Mutations in a nanobody against an Spx/MgsR family transcriptional regulator

The target, an Spx/MgsR family regulator or one domain of it: MSVLFAEYPKCTTCQKAKKWLDAAGVSYEDRHIKEQNPSAEELKKWHQMSRLPLKKFFNTSGLLYKSMGLKDKLPGMSEEEQYALLATDGMLVKRPIVVGDDFVLVGFKEADWEKQLAGQQ

The starting nanobody: QLQLVESGGGLVQAGGSMRLSCAASGFISDLTMGWHRQAPGKQRELVAKIYLEFARYDDSVKGRFTISRDNTKNTVYLQMNSLKVEDTAVYYCAAKDLWDVRGYVYWGQGTQVTVSS

Backbone model:
């Protein structure tokens, strides 16, 4: 079973996550978060499947997030507006993201990835 | 089908200012609106884009150009200050629905901006 692996190749966390996937024998499709950025519709689906707060999908440590003042702006935005905002630039999106048939993992957390992916070979 | 019509182009001396307008045939509040330009013999390039209140600019125009929108008039503007000869191009208004997975972009016909030294 193959999962979608959305990542930024220059990000060291994504590089660590990719090495983990390879060592664990997980089959994945590699998707460049910036060059093949997710659409608002994809982000809505991923968010709903993840059961995480939408804020977790933002790259809160990123230069774009900070320069746009999103910490102060996001609470006044609807979820639909936030999905669309994320779709304007993949560098706003938290990475890596793994999308499976019925789950989404956001950010690399080895324990969470082990639980969800170890039996996905 | 959304239609976009640019206006406000023309001839201006280097160091001068010009304001472009883009009138849309429908609501633009949920769209990303942008300005692209194409100089002779060059590829079309993004100049500025705006979604809601969030604007982004190409490095070559930062501090000189300002994109803005008036959703009640379905109109987008590009204020161009401190113009350089290198800004000479046809400027196109663009609109994109971020929910459309096809990534389709609506284009205007373009307006010529010529900066003379």
């Amino acid at each position: 079973m193959s999962v979608l692996f959305a990542e930024y190749p220059k990000c060291t966390t994504c590089q660590k996550a990719k090495k983990w996937l390879d060592a664990a024998g997980v089959s994945y499709e590699d998707r460049h978060i910036k060059e093949q950025n997710p659409s608002a519709e994809e982000l809505k689906k991923w968010h709903q499947m993840s059961r995480l707060p939408l804020k977790k999908f933002f790259n809160t440590s990123g230069l774009l997030y900070k320069s746009m003042g999103l910490k102060d702006k996001l609470p006044g935005m609807s979820e639909e507006e936030q999905y669309a905002l994320l779709a304007t630039d993949g560098m706003l999106v938290k990475r890596p993201i793994v999308v499976g048939d019925d789950f989404v993992l956001v950010g690399f957390k080895e324990a969470d990835w082990e639980k969800q992916l170890a039996g996905q070979q | 089908q959304l239609q976009l019509v640019e206006s406000g182009g023309g001839l201006v001396q280097a160091g001068g200012s010009m304001r472009l307008s883009c009138a849309a045939s429908g609501f633009i509040s949920d769209l990303t609106m942008g300005w692209h330009r194409q100089a002779p013999g060059k590829q079309r390039e993004l100049v500025a884009k705006i979604y809601l209140e969030f604007a982004r600019y190409d490095d070559s125009v930062k501090g000189r150009f300002t994109i803005s929108r008036d959703n009640t008039k379905n109109t987008v503007y590009l204020q161009m200050n401190s113009l350089k000869v290198e800004d000479t191009a046809v400027y196109y208004c663009a609109a994109k629905d971020l929910w459309d997975v096809r990534g389709y972009v609506y284009w205007g016909q373009g307006t010529q901006v010529t900066v003379s030294s």

The site is mostly helical. The nanobody's CDR2 loop lies across target residues L64, M68, L70, K73, M77 and the stretch from E81 to D89, while CDR3 meets target A40, E41, K44 and the helix from E80 to T88. Residues are numbered sequentially along each chain, not by an antibody scheme. All structures and changes in binding here come from computation, not measurement.

1. Nanobody R56, in CDR2, rests on target L64 and M68 and forms a salt bridge with D89. What does R56→N do? The mutant is predicted to bind worse than the start, which remains the running best. Asparagine hydrogen-bonds to D89 but no longer reaches L64 or M68, so the loss of nonpolar contact is a likely cause.

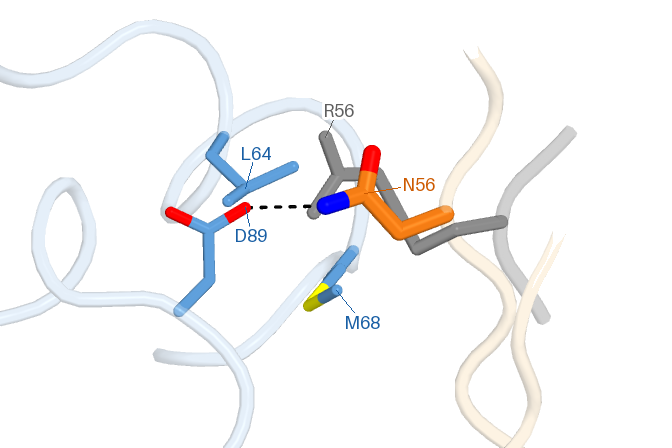
R56→N beside target L64, M68 and D89, with the old side chain gray, the new one orange and target residues blue. These views use one predicted model apiece and draw its polar contacts as dashes; only those that persist from model to model count as bonds in the text.

2. What if the same arginine, with its contacts to target L64, M68 and D89, is replaced through R56→I? Computed binding goes up sharply, and this mutant becomes the running best. Isoleucine lies against those same residues, and nanobody K49 now forms a salt bridge with D89. A compact hydrophobic side chain probably suits the leucine and methionine better, while the aspartate still gets a positive partner.

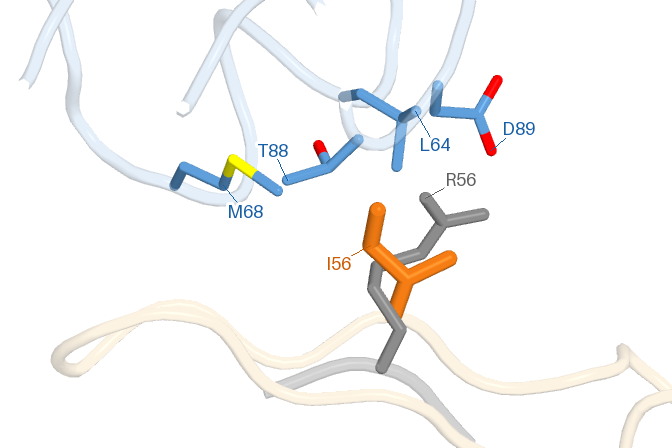
R56→I with target L64, M68, T88 and D89.

3. In CDR3, W99 lies against target A40, E41, K44, E80 and Y83. How does W99→N fare? It is predicted to bind worse than the running best. Asparagine only grazes target A40 and A84. Nanobody I56 trades target L64 for T88, K49 loses its salt bridge, and L98 loses its backbone hydrogen bond to target A40. The large ring seems both to cover this surface and to steady the nanobody's position.

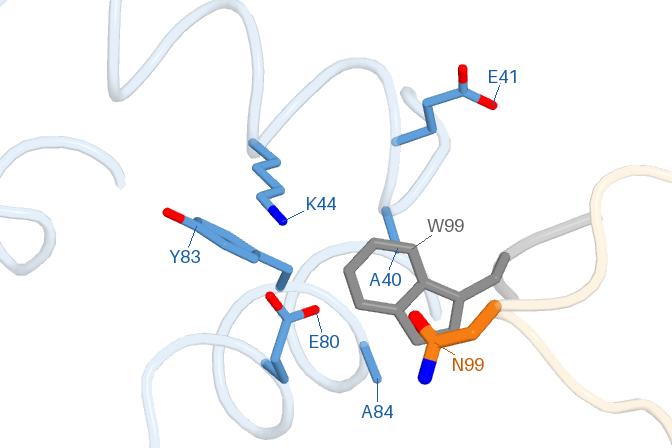
W99→N among target A40, E41, K44, E80, Y83 and A84.

4. E53 in CDR2 makes a salt bridge with target K73, and V101 in CDR3 touches target E41. What follows from E53→D together with V101→S? Computed binding stays about level, and neither mutation is kept. The shorter aspartate finds no lasting partner, and serine just brushes target S39. Unless the two effects offset each other, the original contacts appear to contribute little.

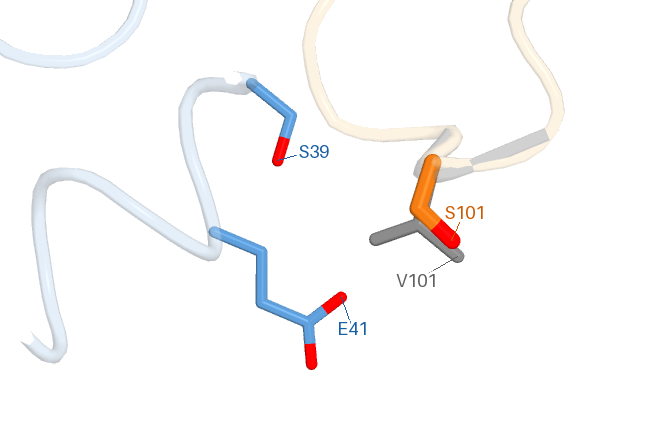
V101→S near target S39 and E41.

5. Within CDR2, K49 hydrogen-bonds to the backbone of target T88 and pairs with D89, while A55 scarcely reaches target M68. Where do K49→Y and A55→L take the design? Computed binding goes down, so the running best stands. Tyrosine leans on T88 without either polar link, leucine makes no stable contact, and nanobody I56 parts from D89. Losing the lysine's interactions is a plausible cause, though the pair leaves the blame unassigned.

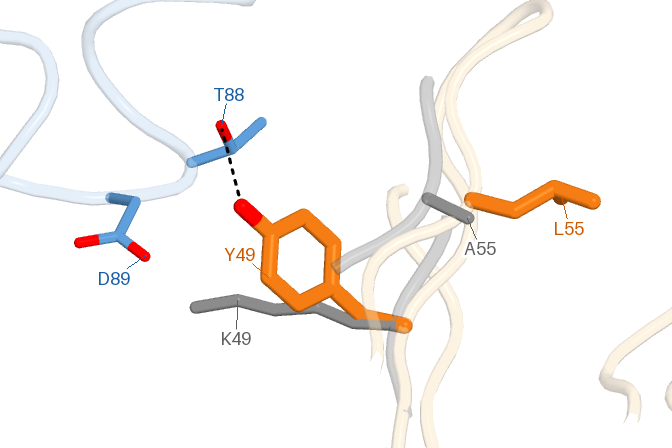
K49→Y and A55→L with target T88 and D89.

6. Y51 in CDR2 covers target A84, L85 and T88. What happens when Y51→K is combined with A55→Y, at the position skimming target M68? This mutant is predicted to bind far worse and is dropped. It cannot be placed reliably on the target, so its contacts are unknown. A charge on that largely nonpolar helix face could be costly, but so could the added bulk at 55.

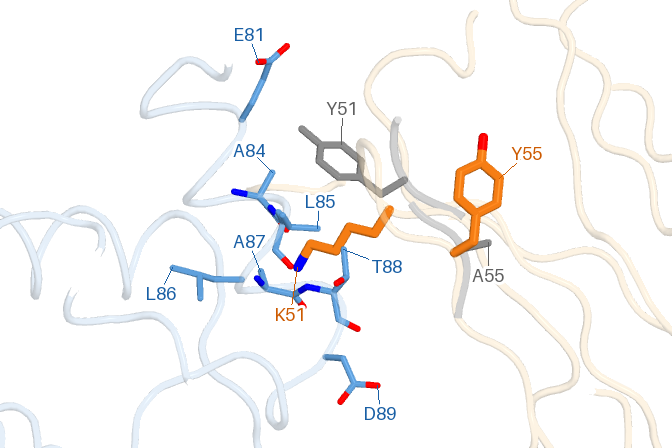
Y51→K and A55→Y laid onto the earlier design's pose, near target A84, L85, T88 and their neighbours.

7. And Y51→R alone, replacing the same ring over target A84, L85 and T88? Computed binding again goes down steeply, with no dependable model of the complex, and tyrosine stays. This time position 51 alone accounts for the loss. The likely reason is that a flexible, charged side chain is a poor substitute for a flat ring against this helix.

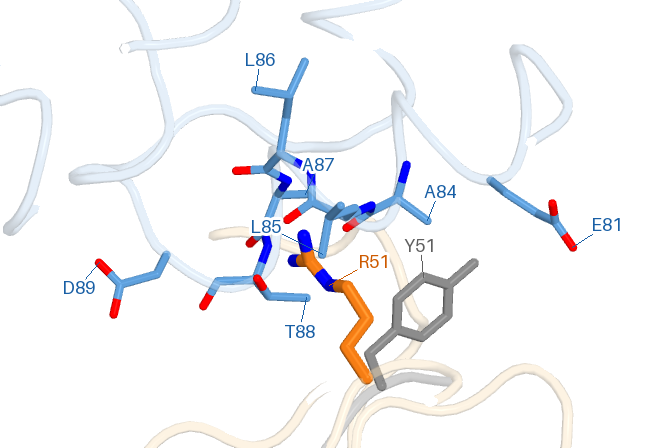
Y51→R laid onto the earlier design's pose, with target residues including E81, A84, L85 and T88.

8. T32 in CDR1 only grazes target T88, and V105 in CDR3 has no regular contact with the target. What should we expect of T32→E with V105→R? The pair is predicted to bind better, and both mutations enter the running best. Glutamate still only grazes T88, and arginine finds no steady partner. Nanobody K49 even loses its salt bridge, and V101 its contact with target E41. The contacts do not explain this gain.

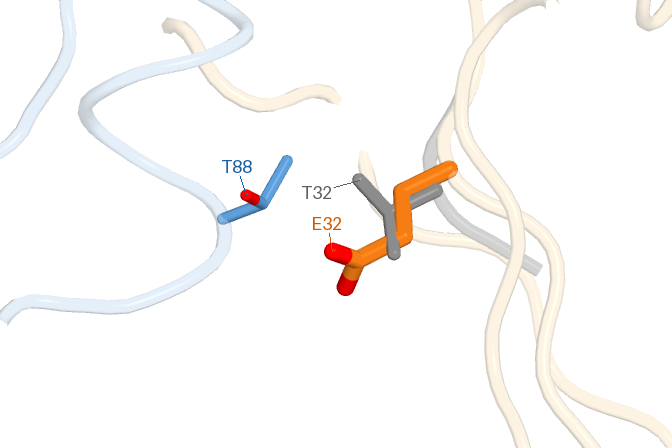
T32→E beside target T88.

9. L98 in CDR3 sits against target A84, A87 and T88, and its backbone hydrogen-bonds to that of A40. Does L98→S change anything? Predicted binding is much the same, and leucine is retained. Serine makes only glancing contact with A40 and A84, but nanobody K49 and I56 settle against T88, which may make up for the missing leucine.

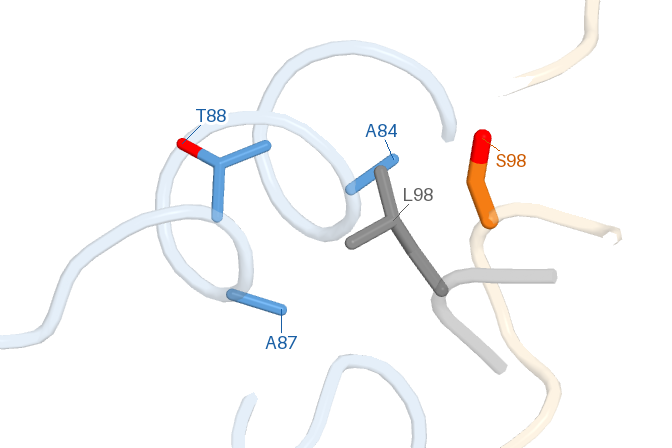
L98→S with target A84, A87 and T88.

10. Nanobody E32 is just within reach of target T88. What comes of E32→L? Up goes computed binding, making this the running best. Leucine fits against T88, and nanobody K49 lies along target D89 with its salt bridge restored. Leucine probably suits the threonine's methyl group, and removing a nearby negative charge may free the lysine to pair with the target.

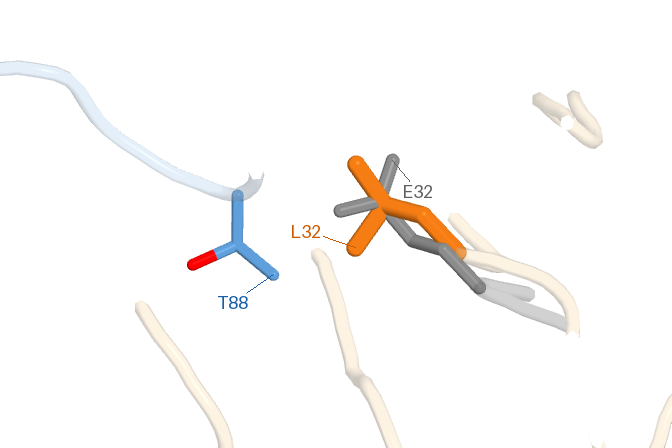
E32→L beside target T88.

11. F54 in CDR2 nestles among target M68, L70, K73, M77 and L85, while nanobody L32 touches target T88. How do L32→R and F54→M fare together? The prediction is for far worse binding, and both are set aside. No trustworthy arrangement of the complex emerges. Methionine may fill the hydrophobic pocket less well than a ring, or arginine may repel nanobody K49, but this mutant cannot separate the possibilities.

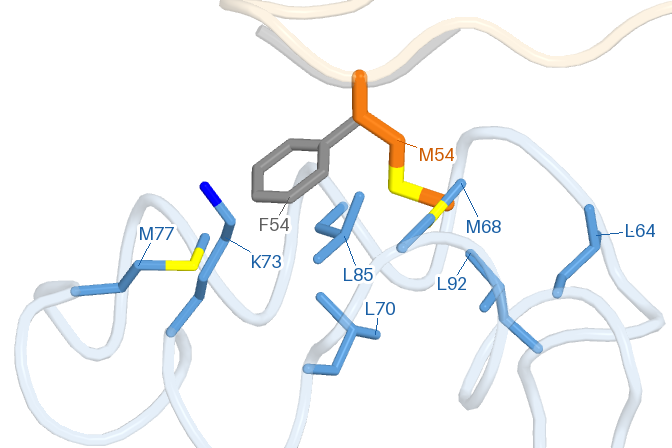
F54→M laid onto the earlier design's pose, among target residues including M68, L70, K73, M77 and L85.

12. Return to nanobody W99, spread over target A40, E41, K44, E80 and Y83. What is the effect of W99→D? Computed binding goes down, and tryptophan keeps its place. Aspartate hydrogen-bonds to the backbone of E41 but gives up the ring's broad contact, and nanobody K49 fits less closely against target D89. As with asparagine, a small polar group seems unable to replace that surface, and the nearby target glutamates may also disfavor an acid.

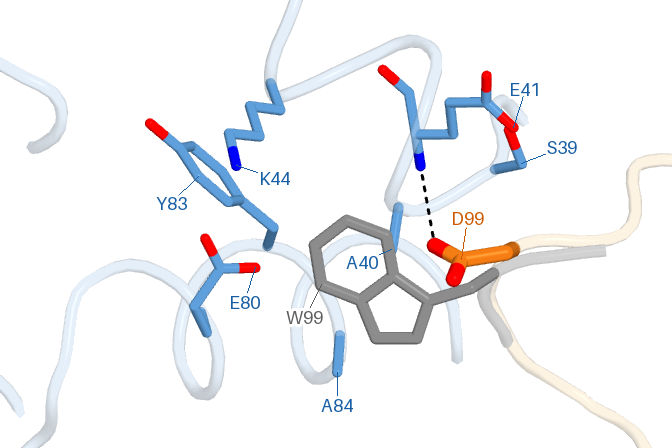
W99→D among target residues including A40, E41, K44, E80 and Y83.

13. In the running best, nanobody V101 once more touches target E41. Which way does V101→Q move things? Computed binding holds roughly steady, so valine stays. Glutamine reaches target E42 instead. Together with the earlier serine, this suggests a tolerant position at the rim of the interface.

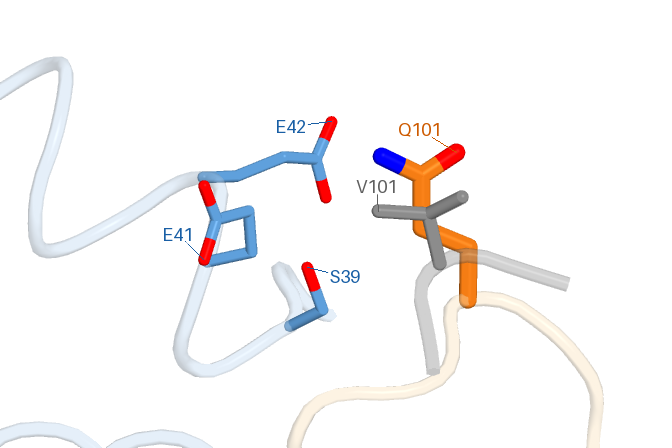
V101→Q near target S39, E41 and E42.

14. What about Y51→F, which removes the hydroxyl from the nanobody ring lying on target A84, L85 and T88? The mutant is predicted to bind about as well as the running best, which keeps its tyrosine. Phenylalanine covers the same residues, so the ring appears to do the work, with little help from the hydroxyl.

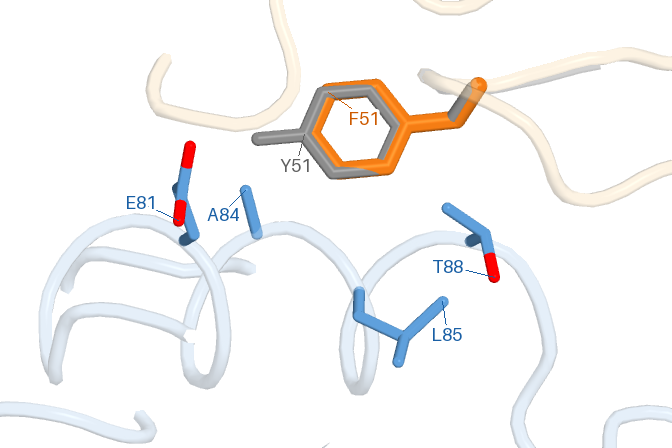
Y51→F with target E81, A84, L85 and T88.

15. The nanobody now carries L32 and R105, and Y51 still covers target A84, L85 and T88. How does Y51→R behave in this setting? It is again predicted to bind far worse and is discarded. Arginine merely skims A84 and T88, and nanobody E53 no longer lies against target K73. The same result in two backgrounds supports the idea that this patch favors an uncharged ring.

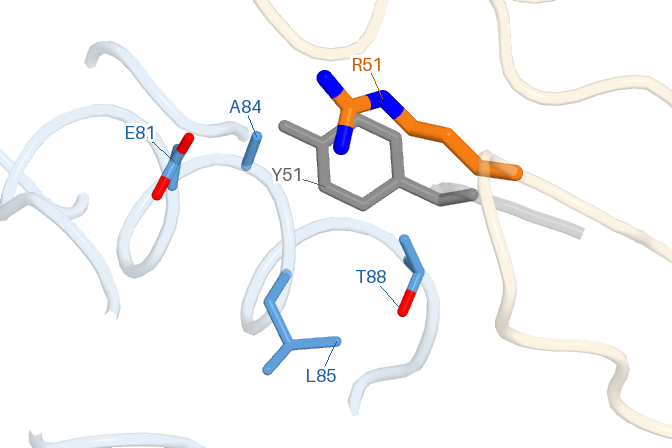
Y51→R with target E81, A84, L85 and T88.

16. Nanobody L98 meets target A84, A87, T88 and the backbone of A40, while its neighbour W99 spans target A40, E41, K44, E80 and Y83. What do L98→I and W99→L, both hydrophobic replacements, produce? Computed binding goes down a long way, and neither is adopted. Isoleucine keeps A84 and T88 but loses A87 and the backbone hydrogen bond, and leucine at 99 hardly reaches A40. Nanobody L32 and K49 also loosen against target T88 and D89, respectively. Hydrophobicity seems insufficient without a matching size and shape, although each mutation's share is unknown.

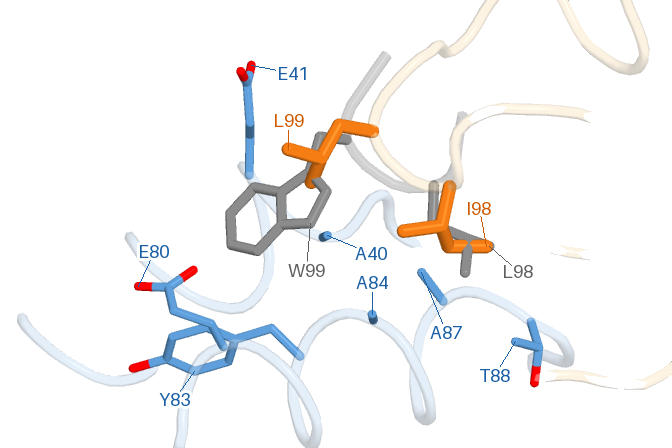
L98→I and W99→L with target A40, E41, E80, Y83, A84, A87 and T88.

17. Y104 in CDR3 has no persistent contact with the target. Does Y104→R matter? There is little change in predicted binding, and the mutation is not carried forward. Arginine makes no lasting contact either, so its charge is probably too distant to benefit from the site's acidic residues.

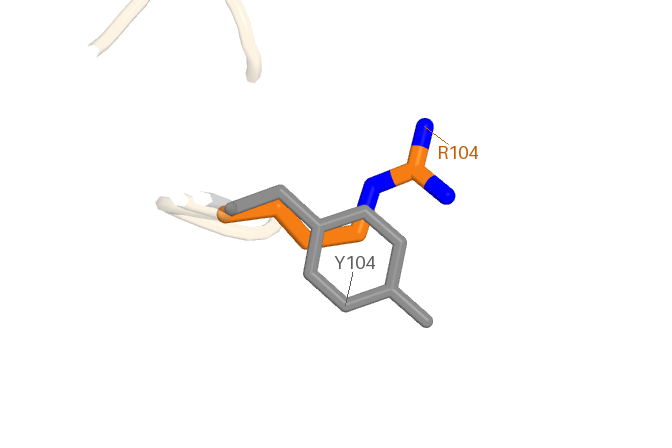
Y104→R, with no target residue close enough to be drawn.

18. Nanobody K49 bonds to the backbone of target T88 and pairs with D89, though it also lies near the like charge of target K34. Nanobody L98 contacts target A40, A84, A87 and T88. What results from K49→Y with L98→I? This mutant is predicted to bind far worse, leaving the running best in place. Tyrosine touches T88 and hydrogen-bonds to D89, while isoleucine retains only A84. Nanobody L32 loses target T88, and I56 loses target D89. The missing salt bridge and isoleucine's branching near the backbone may both contribute, but neither mutation has been tested alone.

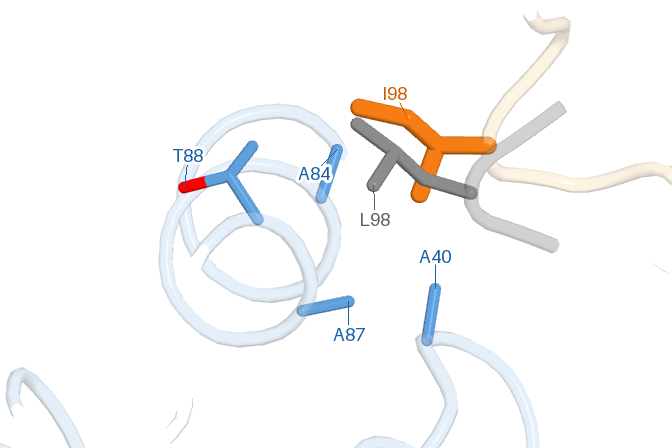
L98→I with target A40, A84, A87 and T88.

19. Nanobody R105 arrived alongside T32→E and has no steady partner on the target. What happens on reversing it with R105→V? Computed binding is essentially unchanged, so arginine remains. Valine likewise makes no regular contact. This hints that the earlier gain came from position 32, although that position now holds leucine, so the comparison is indirect.

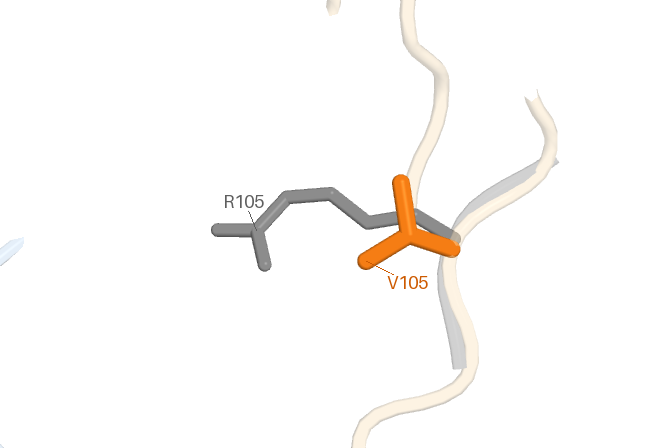
R105→V, with no target residue near enough to be shown.

The best design overall is mutant 10, which differs from the start by T32→L, R56→I and V105→R and is predicted to bind far better, with a confidently modelled interface. Its sequence is: QLQLVESGGGLVQAGGSMRLSCAASGFISDLLMGWHRQAPGKQRELVAKIYLEFAIYDDSVKGRFTISRDNTKNTVYLQMNSLKVEDTAVYYCAAKDLWDVRGYRYWGQGTQVTVSS

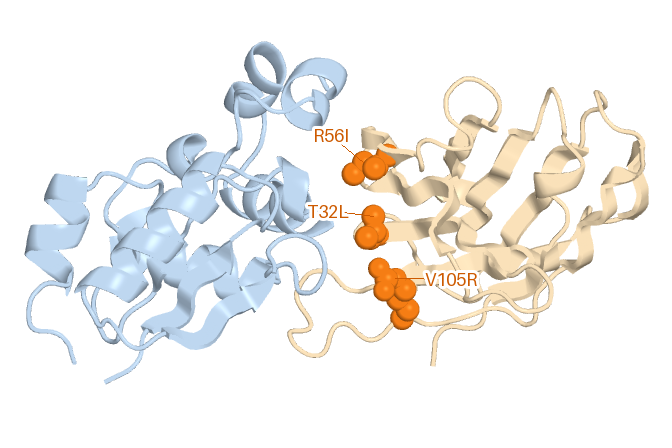
The whole final complex, with the target pale blue, the nanobody pale orange and the side chains that differ from the start as orange spheres.

So what does this target want from a binder? The predictions favor nonpolar side chains shaped to its helices: an aromatic ring at nanobody position 51, either tyrosine or phenylalanine, over target A84, L85 and T88; tryptophan at 99 between target A40 and Y83; isoleucine at 56 against target L64 and M68; and leucine at 32 beside target T88. They also support keeping nanobody F54 in its hydrophobic pocket and K49 paired with target D89, though that evidence comes only from double mutants.

The predictions disfavor a positive charge at nanobody position 51, small polar residues at 99 and asparagine at 56. Position 98 tolerates serine, yet both mutants with isoleucine there are predicted to bind far worse, so leucine is the cautious choice. Nanobody positions 53, 101, 104 and 105 appear largely indifferent to the replacements tried and offer the most room for variation.